Scientist: A helix of this Polaribacter glyoxalase displays a phenylalanine among acidic residues, and a nanobody is modelled against it.

The target is: MNKKERPVIQSIVNKSTTVTEKFQNEVIRPVIKMQHKLLIVLFEDYLFEKKIEFALVSKDKKSQKIQSILKTDLKFRTLILGCIVGCFSVEELKIYNANRSEFSKRINQIIIQRLQDTYSIN

The starting nanobody is: DVQLVESGGGLVQPGGSLRLSCAASESLSNIYFIAWYRQGPGEQRELVAVISVSGRINYADSVKGRFTISRDNAKNMVYLLMSNLRPEDTAVYYCNRQYYNPWGQGTQVTVSS

Folding the sequences together gives this model.
């Protein structure tokens, strides 16, 4: 079974006020949460290949490095985006493409925060 | 919540060998990268060796050819076999998930005649 069950994040669904926020909270965030373990492995593989050592770096510098990677390494950013968009139905992809630039930016920011929460809190 | 506990340190003569062990509290298949680090007296902690779940390995230049990292998933153990030890290998050795901050107690290795 290659596809995981997509969660519903009820606390943020109730706060949605626009079509864009609704898609983010009902589709994007659940897909990112579903893909969490995959995102972790891809990110750690990236760190290994680039010889980037996180265990020796302060929390603040980890957060800055995560943001820098996800904002400037276009190849890695495109890979990560594909892992999220690849989980969309055709109908969801139509919605995504109608506001593609904004949604891709939101996906990247949510992933940045998720990685920062994973590696910078400890 | 994975705990990694180092052991196997001790006093050894130059040119000797020692095997360090890293015991995991849960399955190693859930830990993509595990690494050995060391910190000598008055020095910064440094990476020694890293091994992935798939067996990809990287060594610090200072230990390449002398140290061997390995992984035994059946025993939930990672090992560092240290050969041809030198006084400069004297350090506290730490086993950790490569990209994470919390450190264990470490295990002391002292290379002295």
């Amino acid at each position: 079974m290659n596809k995981k069950e997509r969660p519903v994040i009820q606390s943020i669904v109730n706060k949605s006020t626009t079509v864009t926020e609704k898609f983010q909270n009902e589709v994007i965030r659940p897909v990112i949460k579903m893909q969490h373990k995959l995102l972790i492995v891809l990110f750690e593989d990236y760190l290994f290949e680039k010889k980037i050592e996180f265990a020796l770096v302060s929390k603040d510098k980890k957060s800055q490095k995560i943001q820098s990677i996800l904002k400037t390494d276009l190849k890695f950013r495109t890979l990560i985006l594909g892992c999220i968009v690849g989980c969309f139905s055709v109908e969801e992809l139509k919605i995504y493409n109608a506001n593609r630039s904004e949604f891709s930016k939101r996906i990247n920011q949510i992933i940045i925060q998720r990685l920062q929460d994973t590696y910078s809190i400890n | 919540d994975v705990q990694l506990v180092e052991s196997g340190g001790g006093l050894v003569q130059p040119g000797g060998s020692l095997r360090l062990s890293c015991a995991a509290s849960e399955s190693l298949s859930n830990i993509y990268f595990i690494a050995w680090y060391r910190q000598g007296p008055g020095e910064q902690r440094e990476l020694v060796a890293v091994i992935s779940v798939s067996g990809r390995i990287n060594y610090a230049d200072s230990v390449k050819g002398r140290f061997t990292i390995s992984r035994d998933n059946a025993k939930n153990m990672v090992y560092l076999l240290m050969s041809n030890l030198r006084p400069e290998d004297t350090a506290v050795y730490y086993c950790n998930r490569q990209y994470y901050n919390p450190w264990g107690q470490g295990t002391q290795v002292t290379v002295s005649s």

With each chain numbered sequentially, not by an antibody scheme, how do they meet?

Colleague: That residue, target Phe48, lies against the binder's CDR1 and CDR2. CDR3 reaches target Glu44, Phe54 and Tyr119, while the framework covers target Ala55 and Leu56. All structures and changes in binding here are computed, not measured.

Scientist: What does the first round, Y100W/N101R in CDR3, do?

Colleague: Predicted affinity is about the same, so the start remains the working design. Trp100 keeps tyrosine's contacts with target Glu44 and Tyr119 and adds Asn122. Arg101 hydrogen-bonds to the target's Ala55 backbone instead of Lys62, whose nearby positive charge may offset any gain.

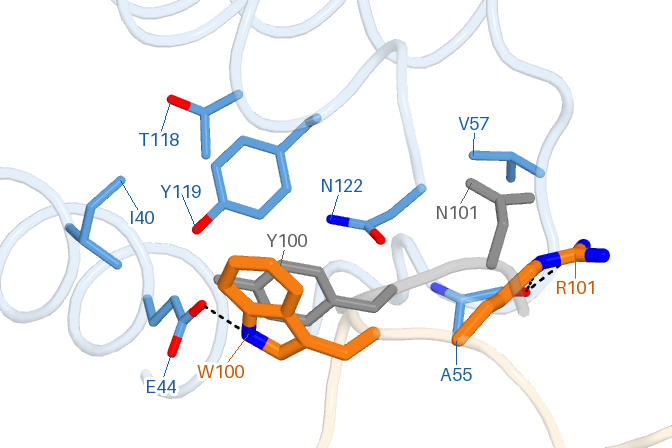
Y100W/N101R near target Glu44, Ala55 and Tyr119, with old side chains gray, new ones orange and target residues blue. Dashes in these pictures mark polar contacts in a single prediction; the discussion ignores those that don't recur across predictions.

Scientist: And Y32F/R56L, in CDR1 and CDR2?

Colleague: Predicted affinity decreases. Phe32 stays on target Val41 and adds Ile40. Leu56 still touches target Phe48 but cannot form arginine's salt bridges to Asp45 and Glu49, which is the likelier cost.

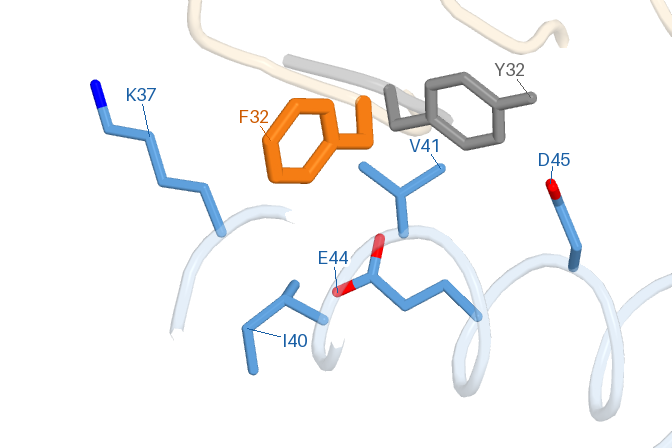
Y32F beside target Ile40 and Val41.

Scientist: What about R56Y/Q98I?

Colleague: Expect a far weaker binder. The edits remove the charge facing target Asp45 and Glu49, and the CDR3 amide that hydrogen-bonds to target Glu53. No reliable pose emerges, so the new contacts are unknown.

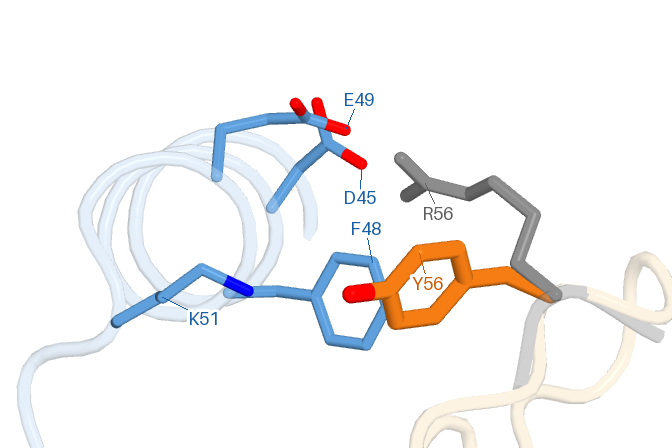
R56Y overlaid on the earlier pose, near target Asp45, Phe48 and Glu49.

Scientist: How does F33M/R56N/Y100W fare?

Colleague: It lowers predicted affinity. Asn56 retains target Phe48 without the salt bridges, Met33 in CDR1 loses target Asp45, and Trp100 leaves target Glu44 and Tyr119 to graze Ala55 and Lys62. Any of these could contribute.

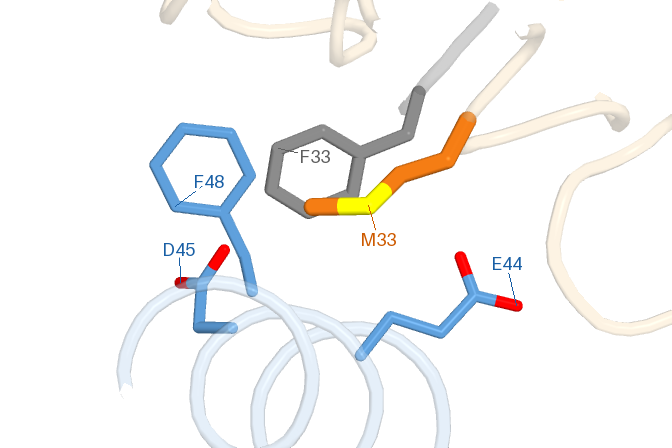
F33M beside target Glu44, Asp45 and Phe48.

Scientist: And F33M/Y100D/N101I?

Colleague: Predicted affinity hardly moves. The pose shifts, with Met33 against target Glu44, Leu47 and Phe48. Ile101 loses the hydrogen bond to target Lys62, but Asp100 trades tyrosine's contacts for a salt bridge to that lysine, perhaps compensating.

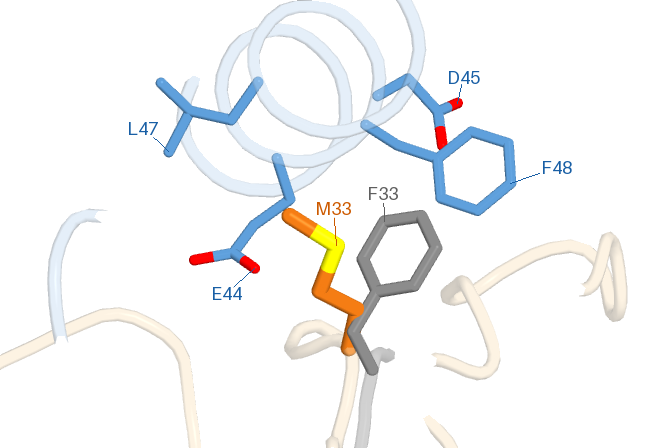
F33M among target Glu44, Leu47 and Phe48.

Scientist: What follows from Y32D/R56N?

Colleague: A weaker binder is expected. Asp32 gives up target Val41 and brings a negative charge near Asp45, while Asn56 again lacks the salt bridges. Both seem poorly matched to this acidic helix.

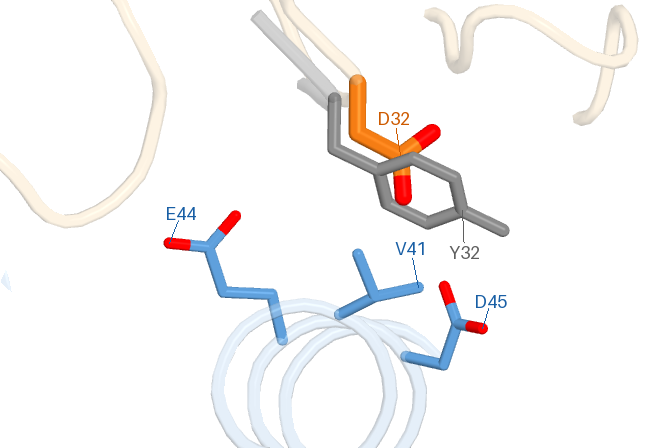
Y32D near target Val41 and Asp45.

Scientist: Take N58E/Y99R, in CDR2 and CDR3.

Colleague: Predicted affinity decreases sharply. In the working design, Asn58 rests on target Phe48, and Tyr99 nestles among target Glu44, Leu47, Phe54 and Tyr119. Arginine may suit that largely hydrophobic patch poorly, but the variant cannot be placed with confidence.

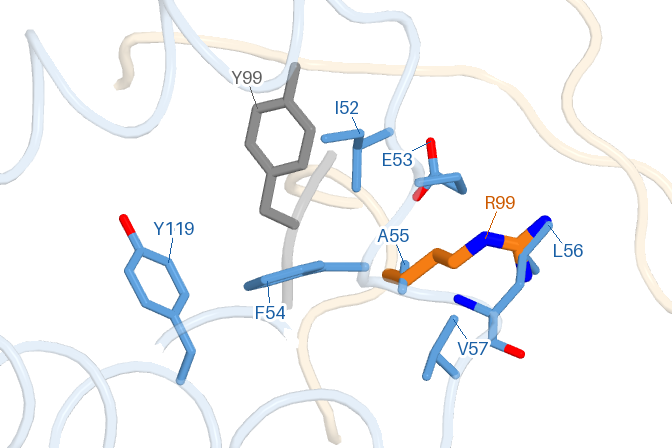
Y99R superimposed on the earlier pose, near target Phe54 and Tyr119.

Scientist: What does Y32I/Y100L give?

Colleague: Much the same predicted affinity. Ile32 keeps the contact with target Val41. Leu100 loses the hydrogen bond to target Glu44 and lies against Thr118 and Tyr119, suggesting that this bond is dispensable.

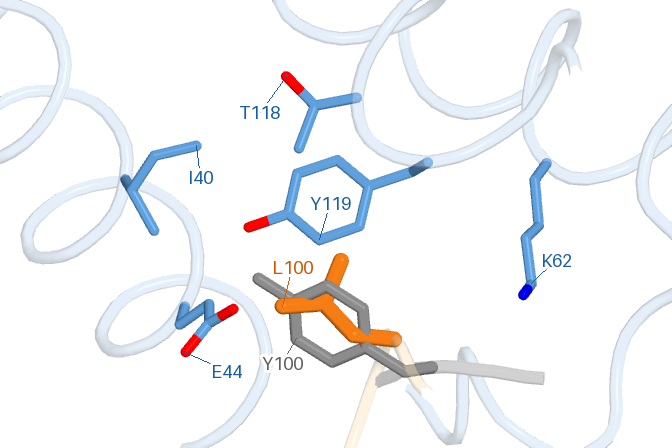
Y100L beside target Glu44, Thr118 and Tyr119.

Scientist: And F33I/R56Y?

Colleague: This is expected to be a much weaker binder. It removes both the ring lying on target Glu44, Asp45 and Phe48 and the arginine pairing with Asp45 and Glu49. Without a trustworthy pose, what replaces those contacts is unclear.

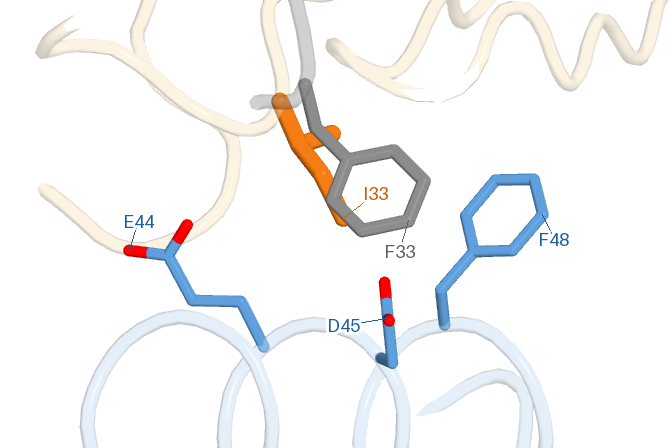
F33I with target Glu44, Asp45 and Phe48.

Scientist: How about N58S/Y99F?

Colleague: Predicted affinity increases, and this becomes the working design. Ser58 touches target Phe48 as asparagine does. Phe99 loses tyrosine's hydrogen bonds but sits against target Glu44, Leu47, Phe48 and Phe54, and binder Asn101 gains a hydrogen bond to the target's Ala55 backbone. A ring without a hydroxyl may be easier to bury, though neither edit is tested alone.

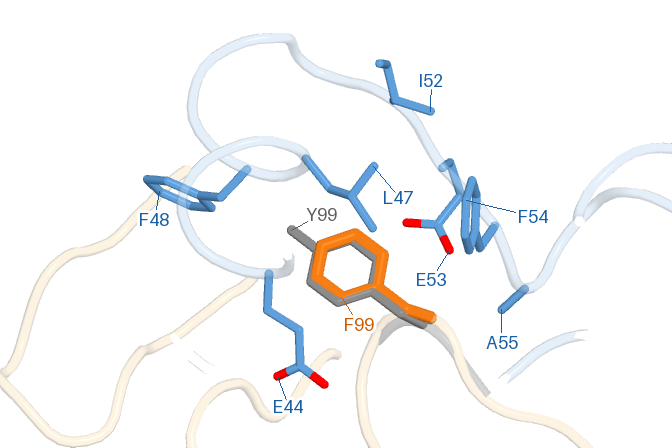
Y99F among target Glu44, Leu47, Phe48 and Phe54.

Scientist: From there, what does S58D/P102R do?

Colleague: A stronger binder is expected, and both edits carry forward. Asp58 keeps target Phe48 and adds a salt bridge to Lys51, plausibly outweighing binder Gln98's lost hydrogen bond to target Glu53. CDR3 position 102 has no lasting target contact before or after, although an indirect effect is possible.

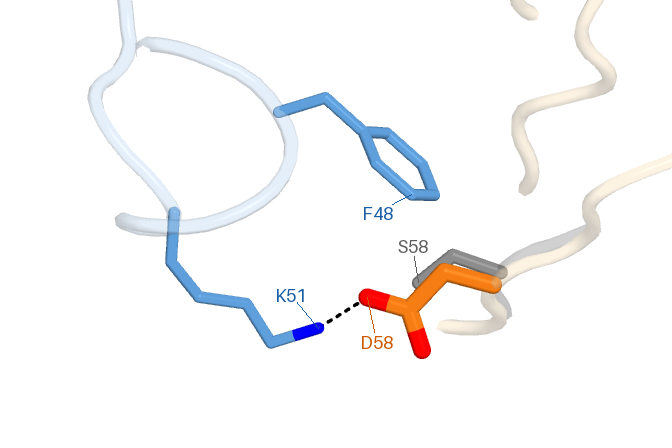
S58D beside target Phe48 and Lys51.

Scientist: And Y32F/F99R?

Colleague: Predicted affinity falls. Phe32 still meets target Val41, but Arg99 leaves the patch around target Leu47 and Phe54 and only brushes Ala55 and Lys62. Binder Tyr100 also loses its bond to target Glu44. The vacated patch is the likely cause.

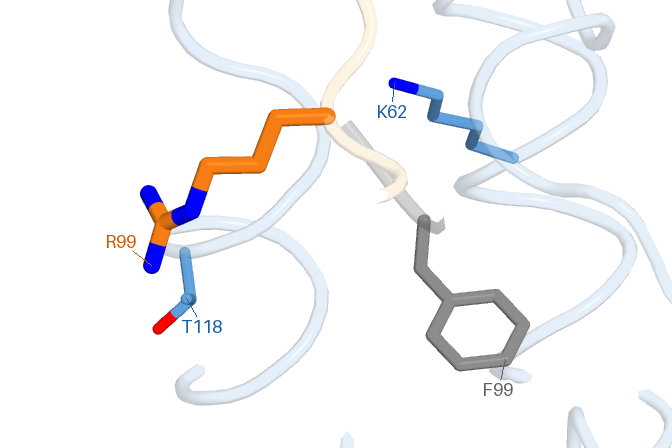
F99R near target Lys62 and Thr118, with the old binder overlaid on the new pose.

Scientist: What happens with F33L/F99V?

Colleague: Predicted affinity stays about level, and neither edit is kept. Leu33 drops target Asp45 but holds Glu44 and Phe48. Val99 gives up target Leu47, Phe48 and Phe54, yet touches Glu44 and Tyr119 and bonds through its backbone to Lys62. Aromatic rings seem not to be essential at these positions.

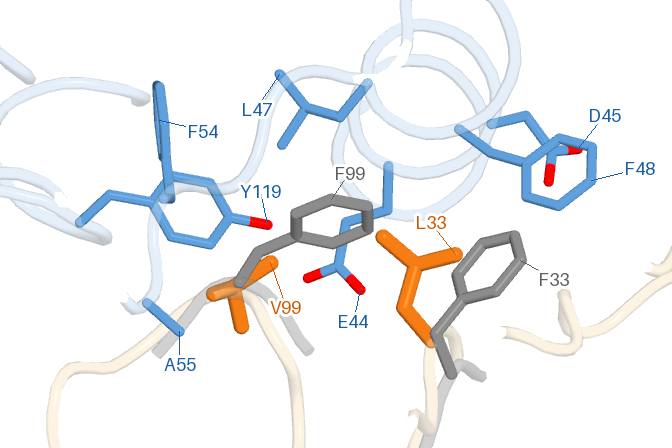
F33L/F99V near target Glu44, Phe48 and Tyr119.

Scientist: Consider R56K/F99H/Y100R.

Colleague: Predicted affinity is essentially unchanged, so the working design stands. Lys56 preserves the bridges to target Asp45 and Glu49, suggesting that positive charge is what matters there. His99 stays against target Leu47 and Phe54, and Arg100 replaces the hydrogen bond to target Glu44 with a salt bridge.

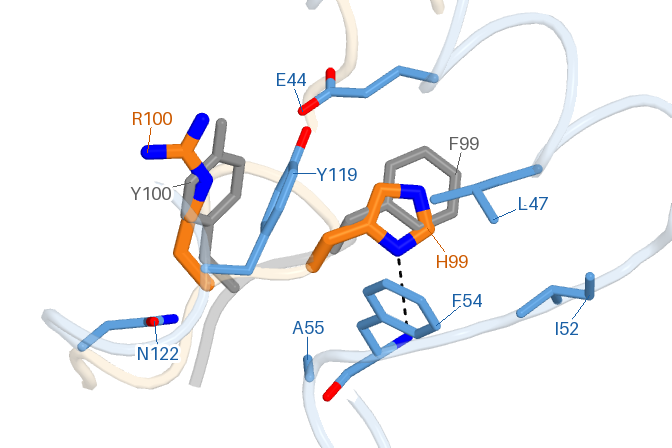
F99H/Y100R among target Glu44, Leu47, Phe54 and Tyr119.

Scientist: And R56G/F99G?

Colleague: There is a large decrease in predicted affinity. Glycine has no side chain, so position 56 loses its salt bridges and position 99 its packing, leaving a backbone bond to target Lys62. Framework Tyr37 also lets go of target Glu53, so the disruption appears to spread.

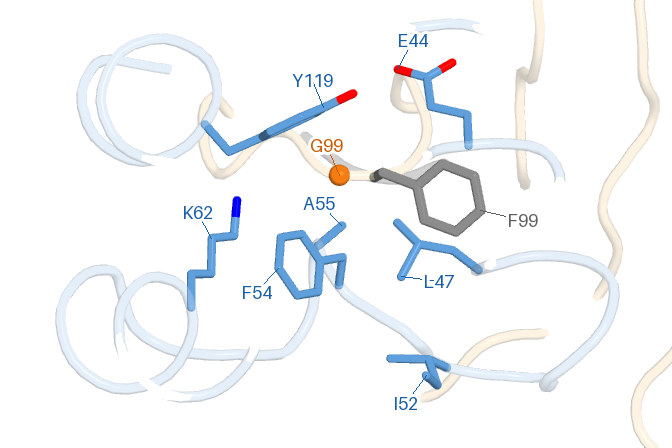
F99G near target Leu47, Phe54 and Lys62.

Scientist: What of Y32R/D58E?

Colleague: It is expected to be a weaker binder. Arg32 keeps target Val41 and gains a salt bridge to Asp45, while Glu58 retains aspartate's contacts with target Phe48 and Lys51. The contacts do not explain this result.

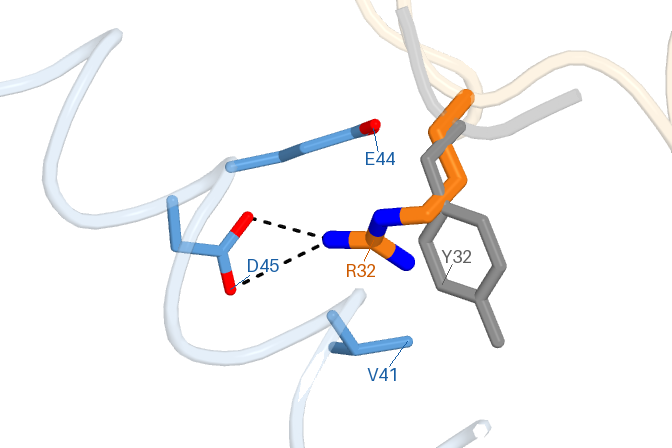
Y32R beside target Val41 and Asp45.

Scientist: How does Q98K/Y100F/N101S fare?

Colleague: Predicted affinity increases, and all three edits are kept. Where Gln98 only skims the surface, Lys98 forms a salt bridge with target Glu53. Phe100 gives up the bond to target Glu44 and lies on Thr118 and Tyr119. Ser101 loses asparagine's contacts with target Val57 and Asn122 but still hydrogen-bonds to Lys62 and the Ala55 backbone. The new charge pair may help, though the edits cannot be credited separately.

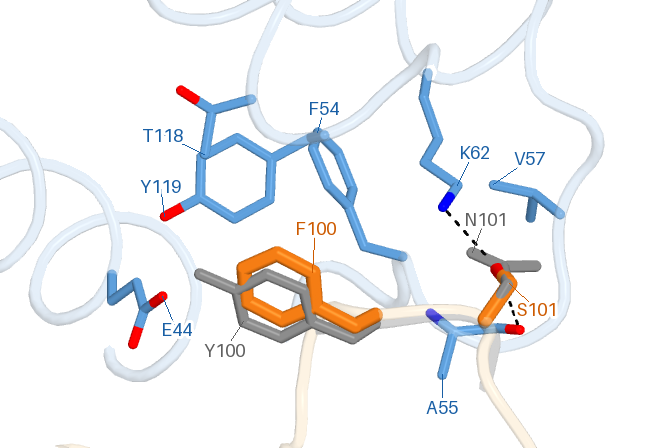
Y100F/N101S near target Ala55, Lys62, Thr118 and Tyr119.

Scientist: Which design comes out best overall?

Colleague: That one, carrying N58D/Q98K/Y99F/Y100F/N101S/P102R relative to the start. It is expected to be a far stronger binder, and its interface is predicted with confidence.

Its sequence is: DVQLVESGGGLVQPGGSLRLSCAASESLSNIYFIAWYRQGPGEQRELVAVISVSGRIDYADSVKGRFTISRDNAKNMVYLLMSNLRPEDTAVYYCNRKFFSRWGQGTQVTVSS

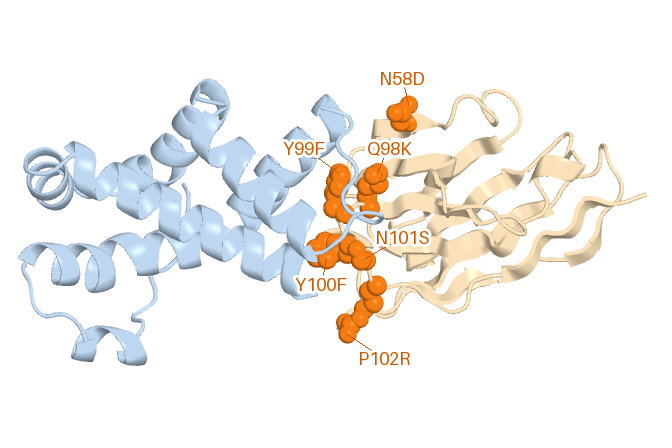
The final complex, with the target pale blue, the binder pale orange and side chains that differ from the start as orange spheres.

Scientist: So what does this target want from a binder?

Colleague: The predictions favor hydrophobic packing flanked by matched charges. Binder Phe33, Val50 and Phe99 gather around target Phe48, while framework Tyr37, Arg45 and Trp103, never edited, cover target Leu56. Binder position 56 does best with arginine or lysine facing target Asp45 and Glu49. Asp58 opposite target Lys51 and Lys98 opposite target Glu53 both accompany predicted gains.

At binder position 99, phenylalanine is favored, with valine or histidine tolerated. Positions 100 and 101 accept varied side chains, and the best design uses phenylalanine and serine. The predictions argue against an uncharged residue at 56, arginine or glycine at 99, and possibly a charge at 32 or glutamate at 58. Every round combines edits, so each of these preferences is an inference.